Edits to a minibinder against a Paxillus ricin B lectin domain-containing protein

The target is a ricin B lectin domain-containing protein from Paxillus.

Target sequence: MVILYKKIGTSDGRFLTLLTGGGPVTAEADNPGALNQIWGIPDLNGEDSTIQNLGYPRPQPFAVLDPAGSTVVGGHPSIDWKINSEDGSNFNIHKVGSDLTWTIAPGVGSIVTLSAENLTDPAQQLVLVPAAT

Starting binder sequence: QSEEEEEAEDEEMVRMIMEMMLRFLKEAREKGSFSERNYQNFERFREQYPEYADEYAPYWEEMERIAEELRRQ

Predicted complex (target, then binder):
């Protein structure tokens, strides 16, 4: 199985980060070489996928739901996410079996929340950037 | 997922991160972008995977050489 290693960028150039291993995923300024901005994503040819942060000791935390199911946090065990793109360049990430989509308001430090899918909302538009950039 | 698949995934991950950090250190020489904090976090990452140390020792040796050079500037 091939794992892709990516930074996950917002439309305004922030990158999804775990500042603590069990805390919320937040959008932070680019920090080149920071492992807590690097995510491992299995390349399953459009199948559902885990999303794992590389910035912490083994076992490394996955992007999962908080207990209320409204924000994305670091934790265990993993869950699957649906990662979609119609153009190969812009992505959305949503809960499997649901339209609830990763949504990030403007501003450094904004948390990743789940909101109903809105394909025209820039807050739901992500880019997957090779980790070595 | 079997233990053999998990080991292969860990080995690939370690290789990717070693190659990435080496690239960032070489770029830091040119751009002045060395981050001691990010390098120390990388050192902690290496310590989590001692089973790959011999296989990647040349990468680690080169990275430490470059990092020491950058620290002296």
């Amino acid at each position: 199985m091939v794992i892709l290693y990516k930074k996950i960028g917002t439309s305004d150039g922030r990158f999804l980060t775990l500042l603590t291993g069990g805390g919320p995923v937040t959008a932070e300024a680019d920090n080149p070489g920071a492992l807590n901005q690097i995510w491992g994503i299995p390349d399953l040819n459009g199948e559902d996928s885990t999303i794992q942060n590389l910035g912490y000791p083994r076992p490394q935390p996955f992007a999962v739901l908080d207990p209320a199911g409204s924000t994305v946090v670091g934790g265990h065990p993993s869950i699957d996410w649906k990662i979609n793109s119609e153009d190969g360049s812009n992505f959305n990430i949503h809960k499997v079996g649901s339209d609830l989509t990763w949504t990030i308001a403007p501003g450094v430090g904004s948390i990743v929340t789940l909101s109903a899918e809105n394909l025209t909302d820039p807050a739901q538009q992500l880019v997957l950037v090779p980790a070595a950039t | 997922q079997s233990e053999e698949e998990e080991e292969a995934e860990d080995e690939e991950m370690v290789r990717m991160i070693m190659e990435m950090m080496l690239r960032f250190l070489k770029e830091a020489r040119e751009k002045g972008s060395f981050s001691e904090r990010n390098y120390q976090n990388f050192e902690r990452f290496r310590e989590q995977y001692p089973e790959y140390a011999d296989e990647y020792a040349p990468y680690w040796e080169e990275m430490e050489r470059i990092a020491e050079e950058l620290r002296r500037q």

All structures and changes in binding described here are computational predictions, unconfirmed by measurement.

1. Incorporating E12Q and M16F into the binder's first helix is predicted to boost affinity. Glu12 has no stable contact, whereas Gln12 rests against target Ile3 and hydrogen-bonds to its backbone. Phe16 keeps the methionine's contact with target Tyr5, and its broader ring also reaches Ala131 and Ala132. Either edit could account for the gain, and both enter the baseline, the best design so far.

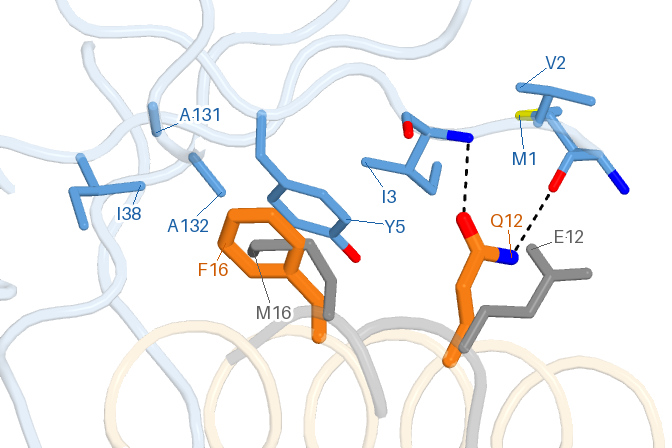
M16F and E12Q near target Ile3, Tyr5, Ala131 and Ala132, with old side chains gray, new ones orange and target residues blue. In every panel, a dashed line is a polar contact in that particular model; the discussion ignores those that don't recur across predictions.

2. In this model, I17V with Q48L appears to leave the binder much worse at binding the target. The shorter Val17 retains target Leu35 but loses Leu54. In the second helix, Leu48 keeps target Pro57 but gives up the glutamine's packing and backbone hydrogen bond with Arg58. Binder Asn38 also loses contacts with target Asn31, Gly33 and Ala34, suggesting a wider disturbance. Neither edit is kept.

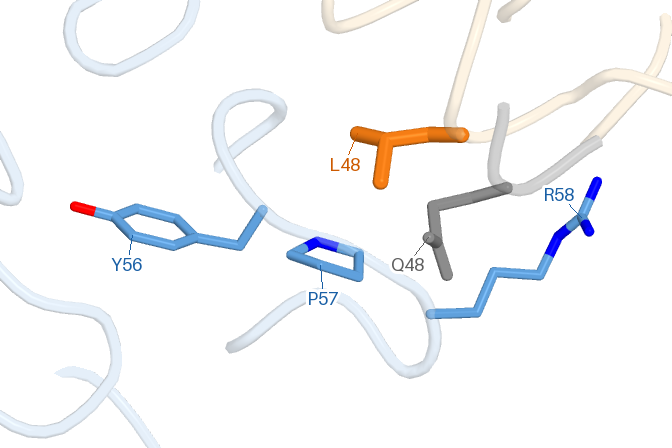
Q48L beside target Tyr56, Pro57 and Arg58.

3. The combined D10Y and M13E change is predicted to hurt binding severely, and is discarded. In the baseline, Asp10 forms a salt bridge with target Arg58, and Met13 lies against target Leu54. The variant cannot be placed reliably on the target, so its contacts are unknown. A carboxylate beside a leucine is plausibly costly, but the two edits cannot be separated.

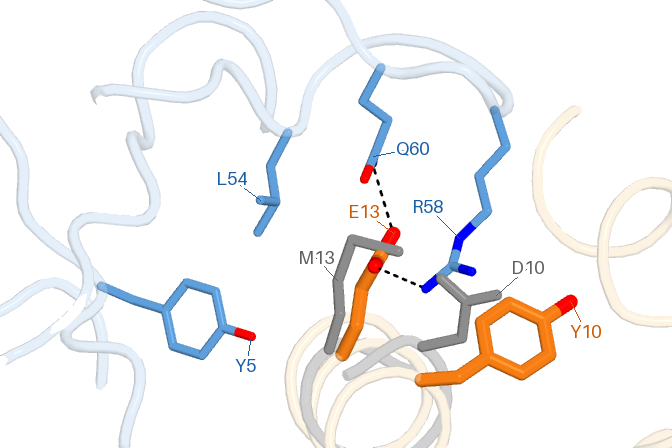
M13E and D10Y with target Tyr5, Leu54, Arg58 and Gln60.

4. For the M13E and N41K mutant, computed target binding is greatly diminished. Met13 again exchanges its nonpolar side chain, which meets target Leu54, for a charged one, while Asn41 only grazes target Leu35 before the edit. No dependable complex emerges, and the baseline stands. The two failures sharing M13E cast suspicion on glutamate here without isolating its effect.

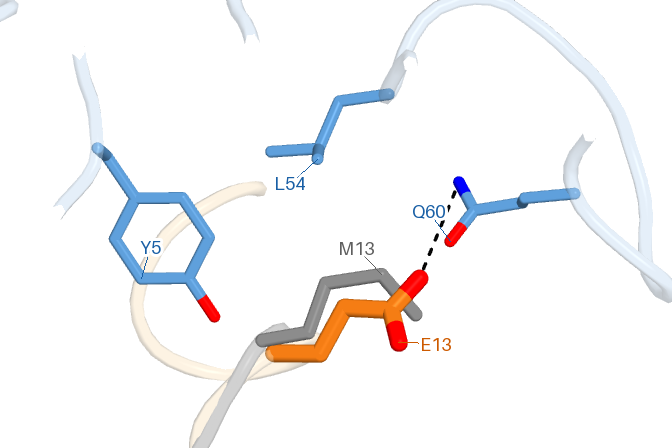
M13E among target Tyr5, Leu54 and Gln60.

5. The affinity of the M20Y and N41K variant is estimated to be far lower than the baseline's. Met20 contacts target Ile38 and Ala132; Tyr20 lies against Gly33, Leu35 and Ile38 and hydrogen-bonds to the Gly33 backbone. Lys41 finds no lasting partner. Binder Phe16 gains contacts, but Met13 loses target Leu54, Ile17 loses Leu35, and Asn38 loses its hydrogen bond to Asn31. These losses may outweigh the tyrosine's additions, and the pair is dropped.

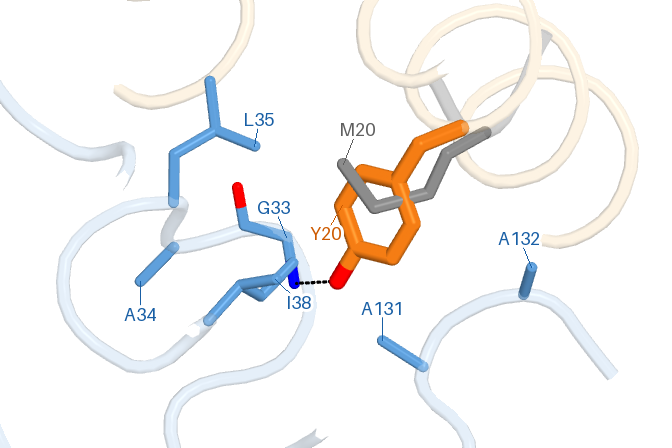
M20Y with target Gly33, Leu35, Ile38 and Ala132.

6. Following M20W and N38F, the target is expected to be bound far more weakly than by the baseline. Trp20 covers target Gly33, Leu35 and Ile38 and hydrogen-bonds to the Ala131 backbone. Phe38 merely leans on target Asn31, surrendering the asparagine's hydrogen bonds to Asn31 and the Pro32 backbone and its packing with Gly33 and Ala34. Bulk at either position may fit poorly against this loop, and neither edit is retained.

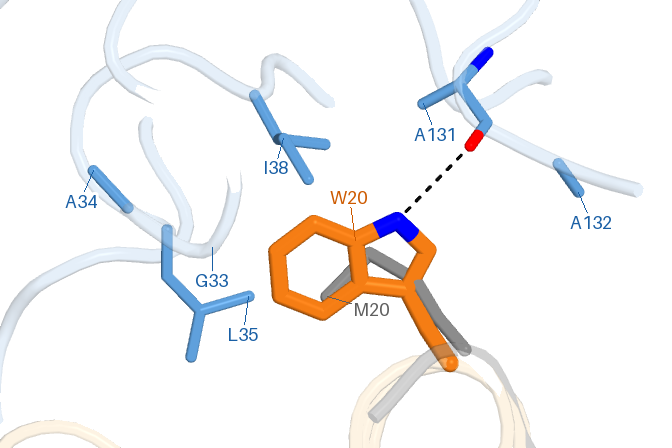
M20W with target Gly33, Leu35, Ile38 and Ala131.

7. Incorporating F16Y and F42S is predicted to reduce affinity sharply, so the baseline is unchanged. Phe16 sits against target Tyr5, Ala131 and Ala132, while Phe42 scarcely reaches Leu35. The variant has no trustworthy bound arrangement to inspect. The added hydroxyl might be poorly accommodated, or the small, polar Ser42 might weaken packing between the binder's own helices.

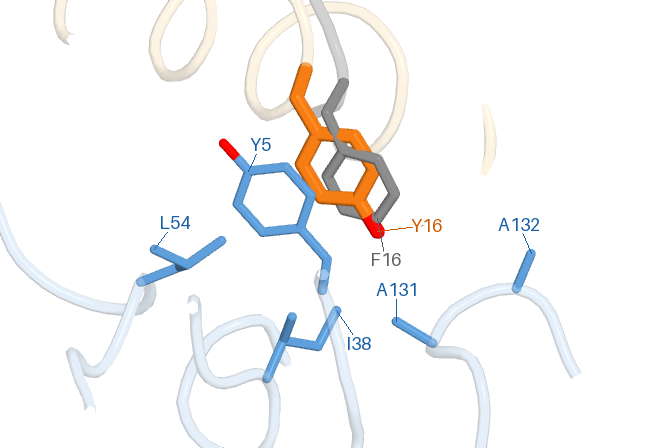
F16Y with target Tyr5, Ala131 and Ala132.

8. In this model, M20I with E51Q appears to make the binder worse at binding the target. The branched Ile20 keeps target Ala132 but no longer reaches Ile38. In the binder's loop, neutral Gln51 cannot reproduce the glutamate's salt bridge with target Arg58 and only brushes it. Binder Phe45 also loses target Leu35, and Gln48 its packing with Arg58. Both edits remove plausible sources of attraction, and both are set aside.

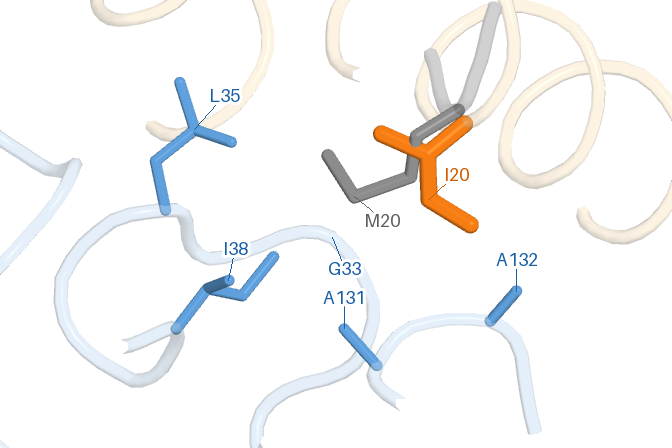
M20I with target Leu35, Ile38 and Ala132.

9. The M13I and E51V change is computed to hurt binding greatly and is not adopted. It removes the charge that pairs Glu51 with target Arg58 and branches the side chain facing target Leu54. With no credible placement of the binder, the cause is uncertain. Isoleucine is nonpolar like methionine, so any contribution from position 13 would probably reflect shape or its lower helix propensity.

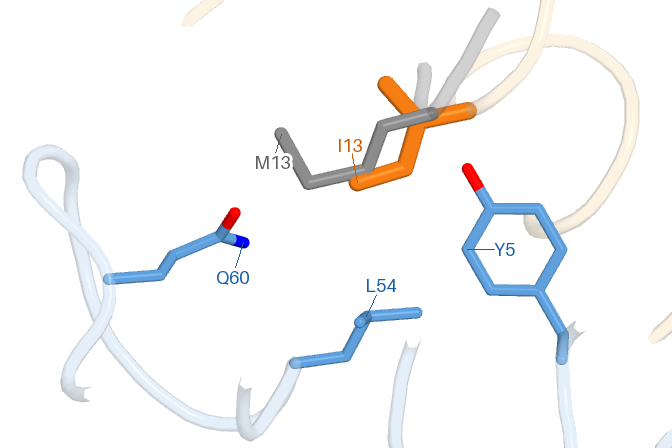
M13I among target Tyr5, Leu54 and Gln60.

10. For the M20Y and P50G mutant, predicted target binding is greatly enhanced. Tyr20 hydrogen-bonds to the target's Gly33 backbone and spans Gly33, Leu35, Ile38 and Ala131, a wider surface than methionine covers. Binder Phe16 gains target Ile38 and Leu54, and Met13 gains a backbone hydrogen bond with Tyr5, although Asn38 loses both hydrogen bonds. Neither proline nor glycine at position 50 makes steady contact, so any effect is presumably indirect, perhaps through loop flexibility. The contrast with variant 5 shows that the outcome of M20Y depends on its companion edit. Both edits join the baseline.

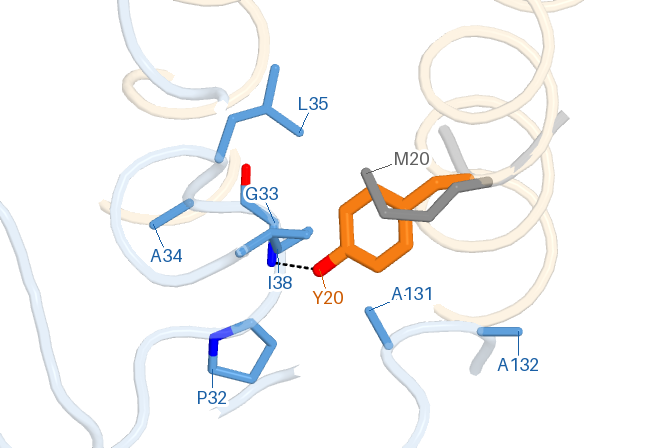
M20Y with target Gly33, Leu35, Ile38 and Ala131.

11. The affinity of the D10Y and Q48L variant is estimated to be higher than that of the new baseline. Tyr10 replaces a salt bridge to target Arg58 with packing, while binder Glu7 takes over the charge pairing. Leu48 trades a hydrogen bond to the target's Gly55 backbone for contact along Gly55, Tyr56 and Pro57. These gains apparently outweigh losses that include the hydrogen bonds of binder Gln12 and Met13. Both edits are carried forward; their earlier failures came with other partners and another baseline.

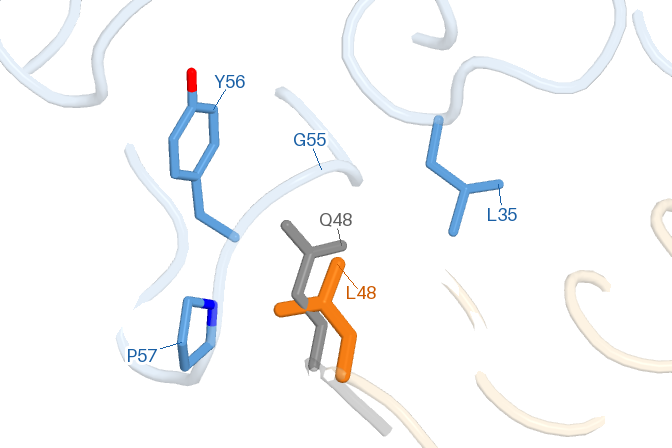
Q48L beside target Gly55, Tyr56 and Pro57.

12. Following R37E and N41K, the target is expected to be bound less well than by the baseline. Arg37 lies against target Asn31, which the shorter Glu37 hardly reaches. Asn41 now hydrogen-bonds to target Asn31 and the Pro32 backbone and contacts Gly33 and Ala34. Lys41 retains all but the Ala34 contact. A looser fit to this loop may explain the decline, and the pair is rejected.

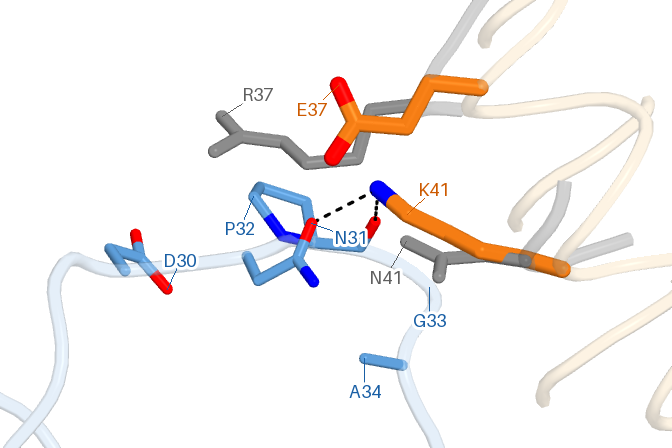
N41K and R37E beside target Asn31, Pro32, Gly33 and Ala34.

13. Incorporating Y10D and N41K is predicted to reduce affinity substantially. Asp10 regains its salt bridge with target Arg58, but the tyrosine's packing and binder Glu7's salt bridge both disappear. Lys41 again loses target Ala34, while binder Arg37 loses Asn31 and Ile17 loses Leu35. New hydrogen bonds from binder Gln12 and Arg44 to the target backbone seem not to compensate, and the baseline holds.

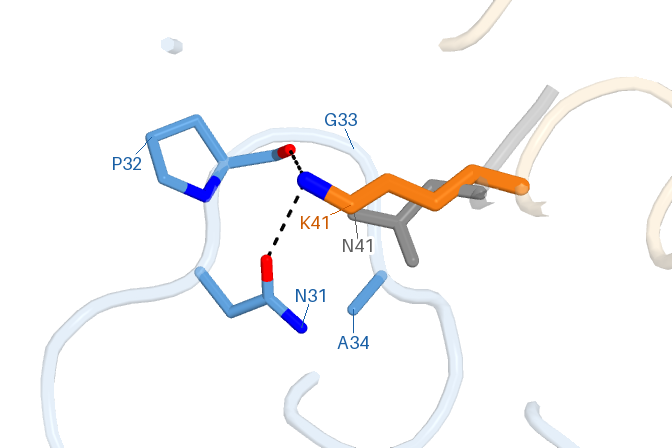
N41K beside target Asn31, Pro32, Gly33 and Ala34.

14. In this model, E7D with Y10L appears to leave the binder no better or worse at binding the target. The shorter Asp7 loses the salt bridge to target Arg58, while Leu10 lies against that arginine as tyrosine does. Binder Gln12 and Arg44 gain hydrogen bonds to the target backbone, possibly offsetting the loss. Neither the Glu7 salt bridge nor a ring at position 10 seems essential. The baseline remains.

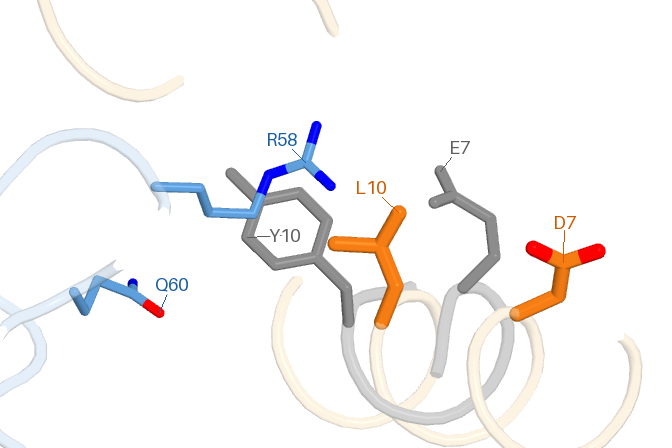
Y10L and E7D near target Arg58 and Gln60.

15. The E9I and N41K change is predicted to hurt binding badly and is discarded. Glu9 only skims target Met1, whereas Ile9 contacts both Met1 and Ile3. Lys41 once more keeps its hydrogen bonds but loses target Ala34, and binder Arg37 loses Asn31. These modest changes do not fully explain so large a decline. All five variants containing N41K fare worse, which implicates lysine, although it is never tested alone.

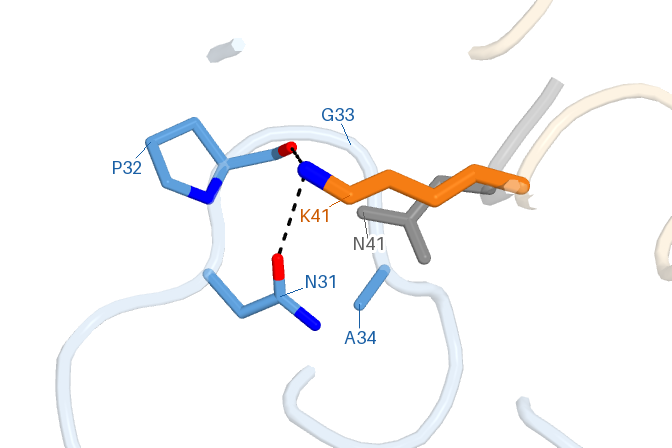
N41K with target Asn31, Pro32, Gly33 and Ala34.

16. For the E6D and Y10F mutant, computed target binding is essentially preserved. Either acid at position 6 makes only marginal contact with target Arg58. Phe10 rests against that arginine just as Tyr10 does, suggesting that the hydroxyl contributes little. With no clear advantage, neither edit is adopted.

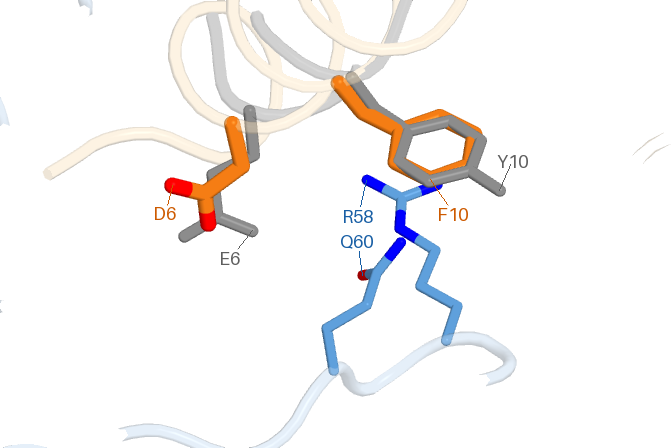
Y10F and E6D near target Arg58 and Gln60.

The best design overall is variant 11, which carries D10Y, E12Q, M16F, M20Y, Q48L and P50G. It is predicted to bind far better than the starting design, with a confidently modelled interface.

Final binder sequence: QSEEEEEAEYEQMVRFIMEYMLRFLKEAREKGSFSERNYQNFERFRELYGEYADEYAPYWEEMERIAEELRRQ

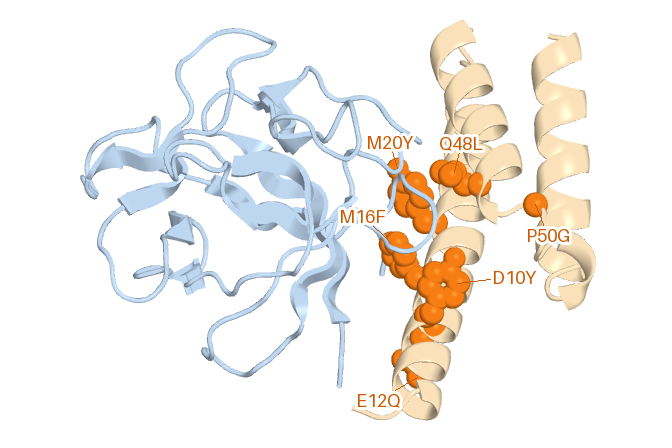
The whole final complex, with the target pale blue, the binder pale orange and side chains that differ from the start as orange spheres.

The predictions favor a largely nonpolar binder face against target Tyr5, Leu35, Ile38, Leu54, Ala131 and Ala132. Met13, Phe16, Ile17 and Phe45 supply it, together with Tyr20, whose hydroxyl can also bond to the target's Gly33 backbone. Beside target Arg58, they favor a sizeable hydrophobic side chain at position 10, whether tyrosine, phenylalanine or leucine, with Glu7 offering an apparently dispensable salt bridge. Leu48 suits the target's Gly55 to Pro57 stretch when accompanied by Tyr10 and Gly50. The target's Asn31 to Ala34 loop appears to suit a compact hydrogen-bonding residue, Asn41, supported by Arg37 and Phe24.

The predictions most consistently disfavor lysine at position 41 and glutamate at 13. Isoleucine at 13 or 20, valine at 17, tryptophan at 20, tyrosine at 16, serine at 42 and loss of the acid at 51 also accompany weaker predicted binding. Because every variant carries two edits, these preferences are inferences from combinations and may shift with the surrounding sequence.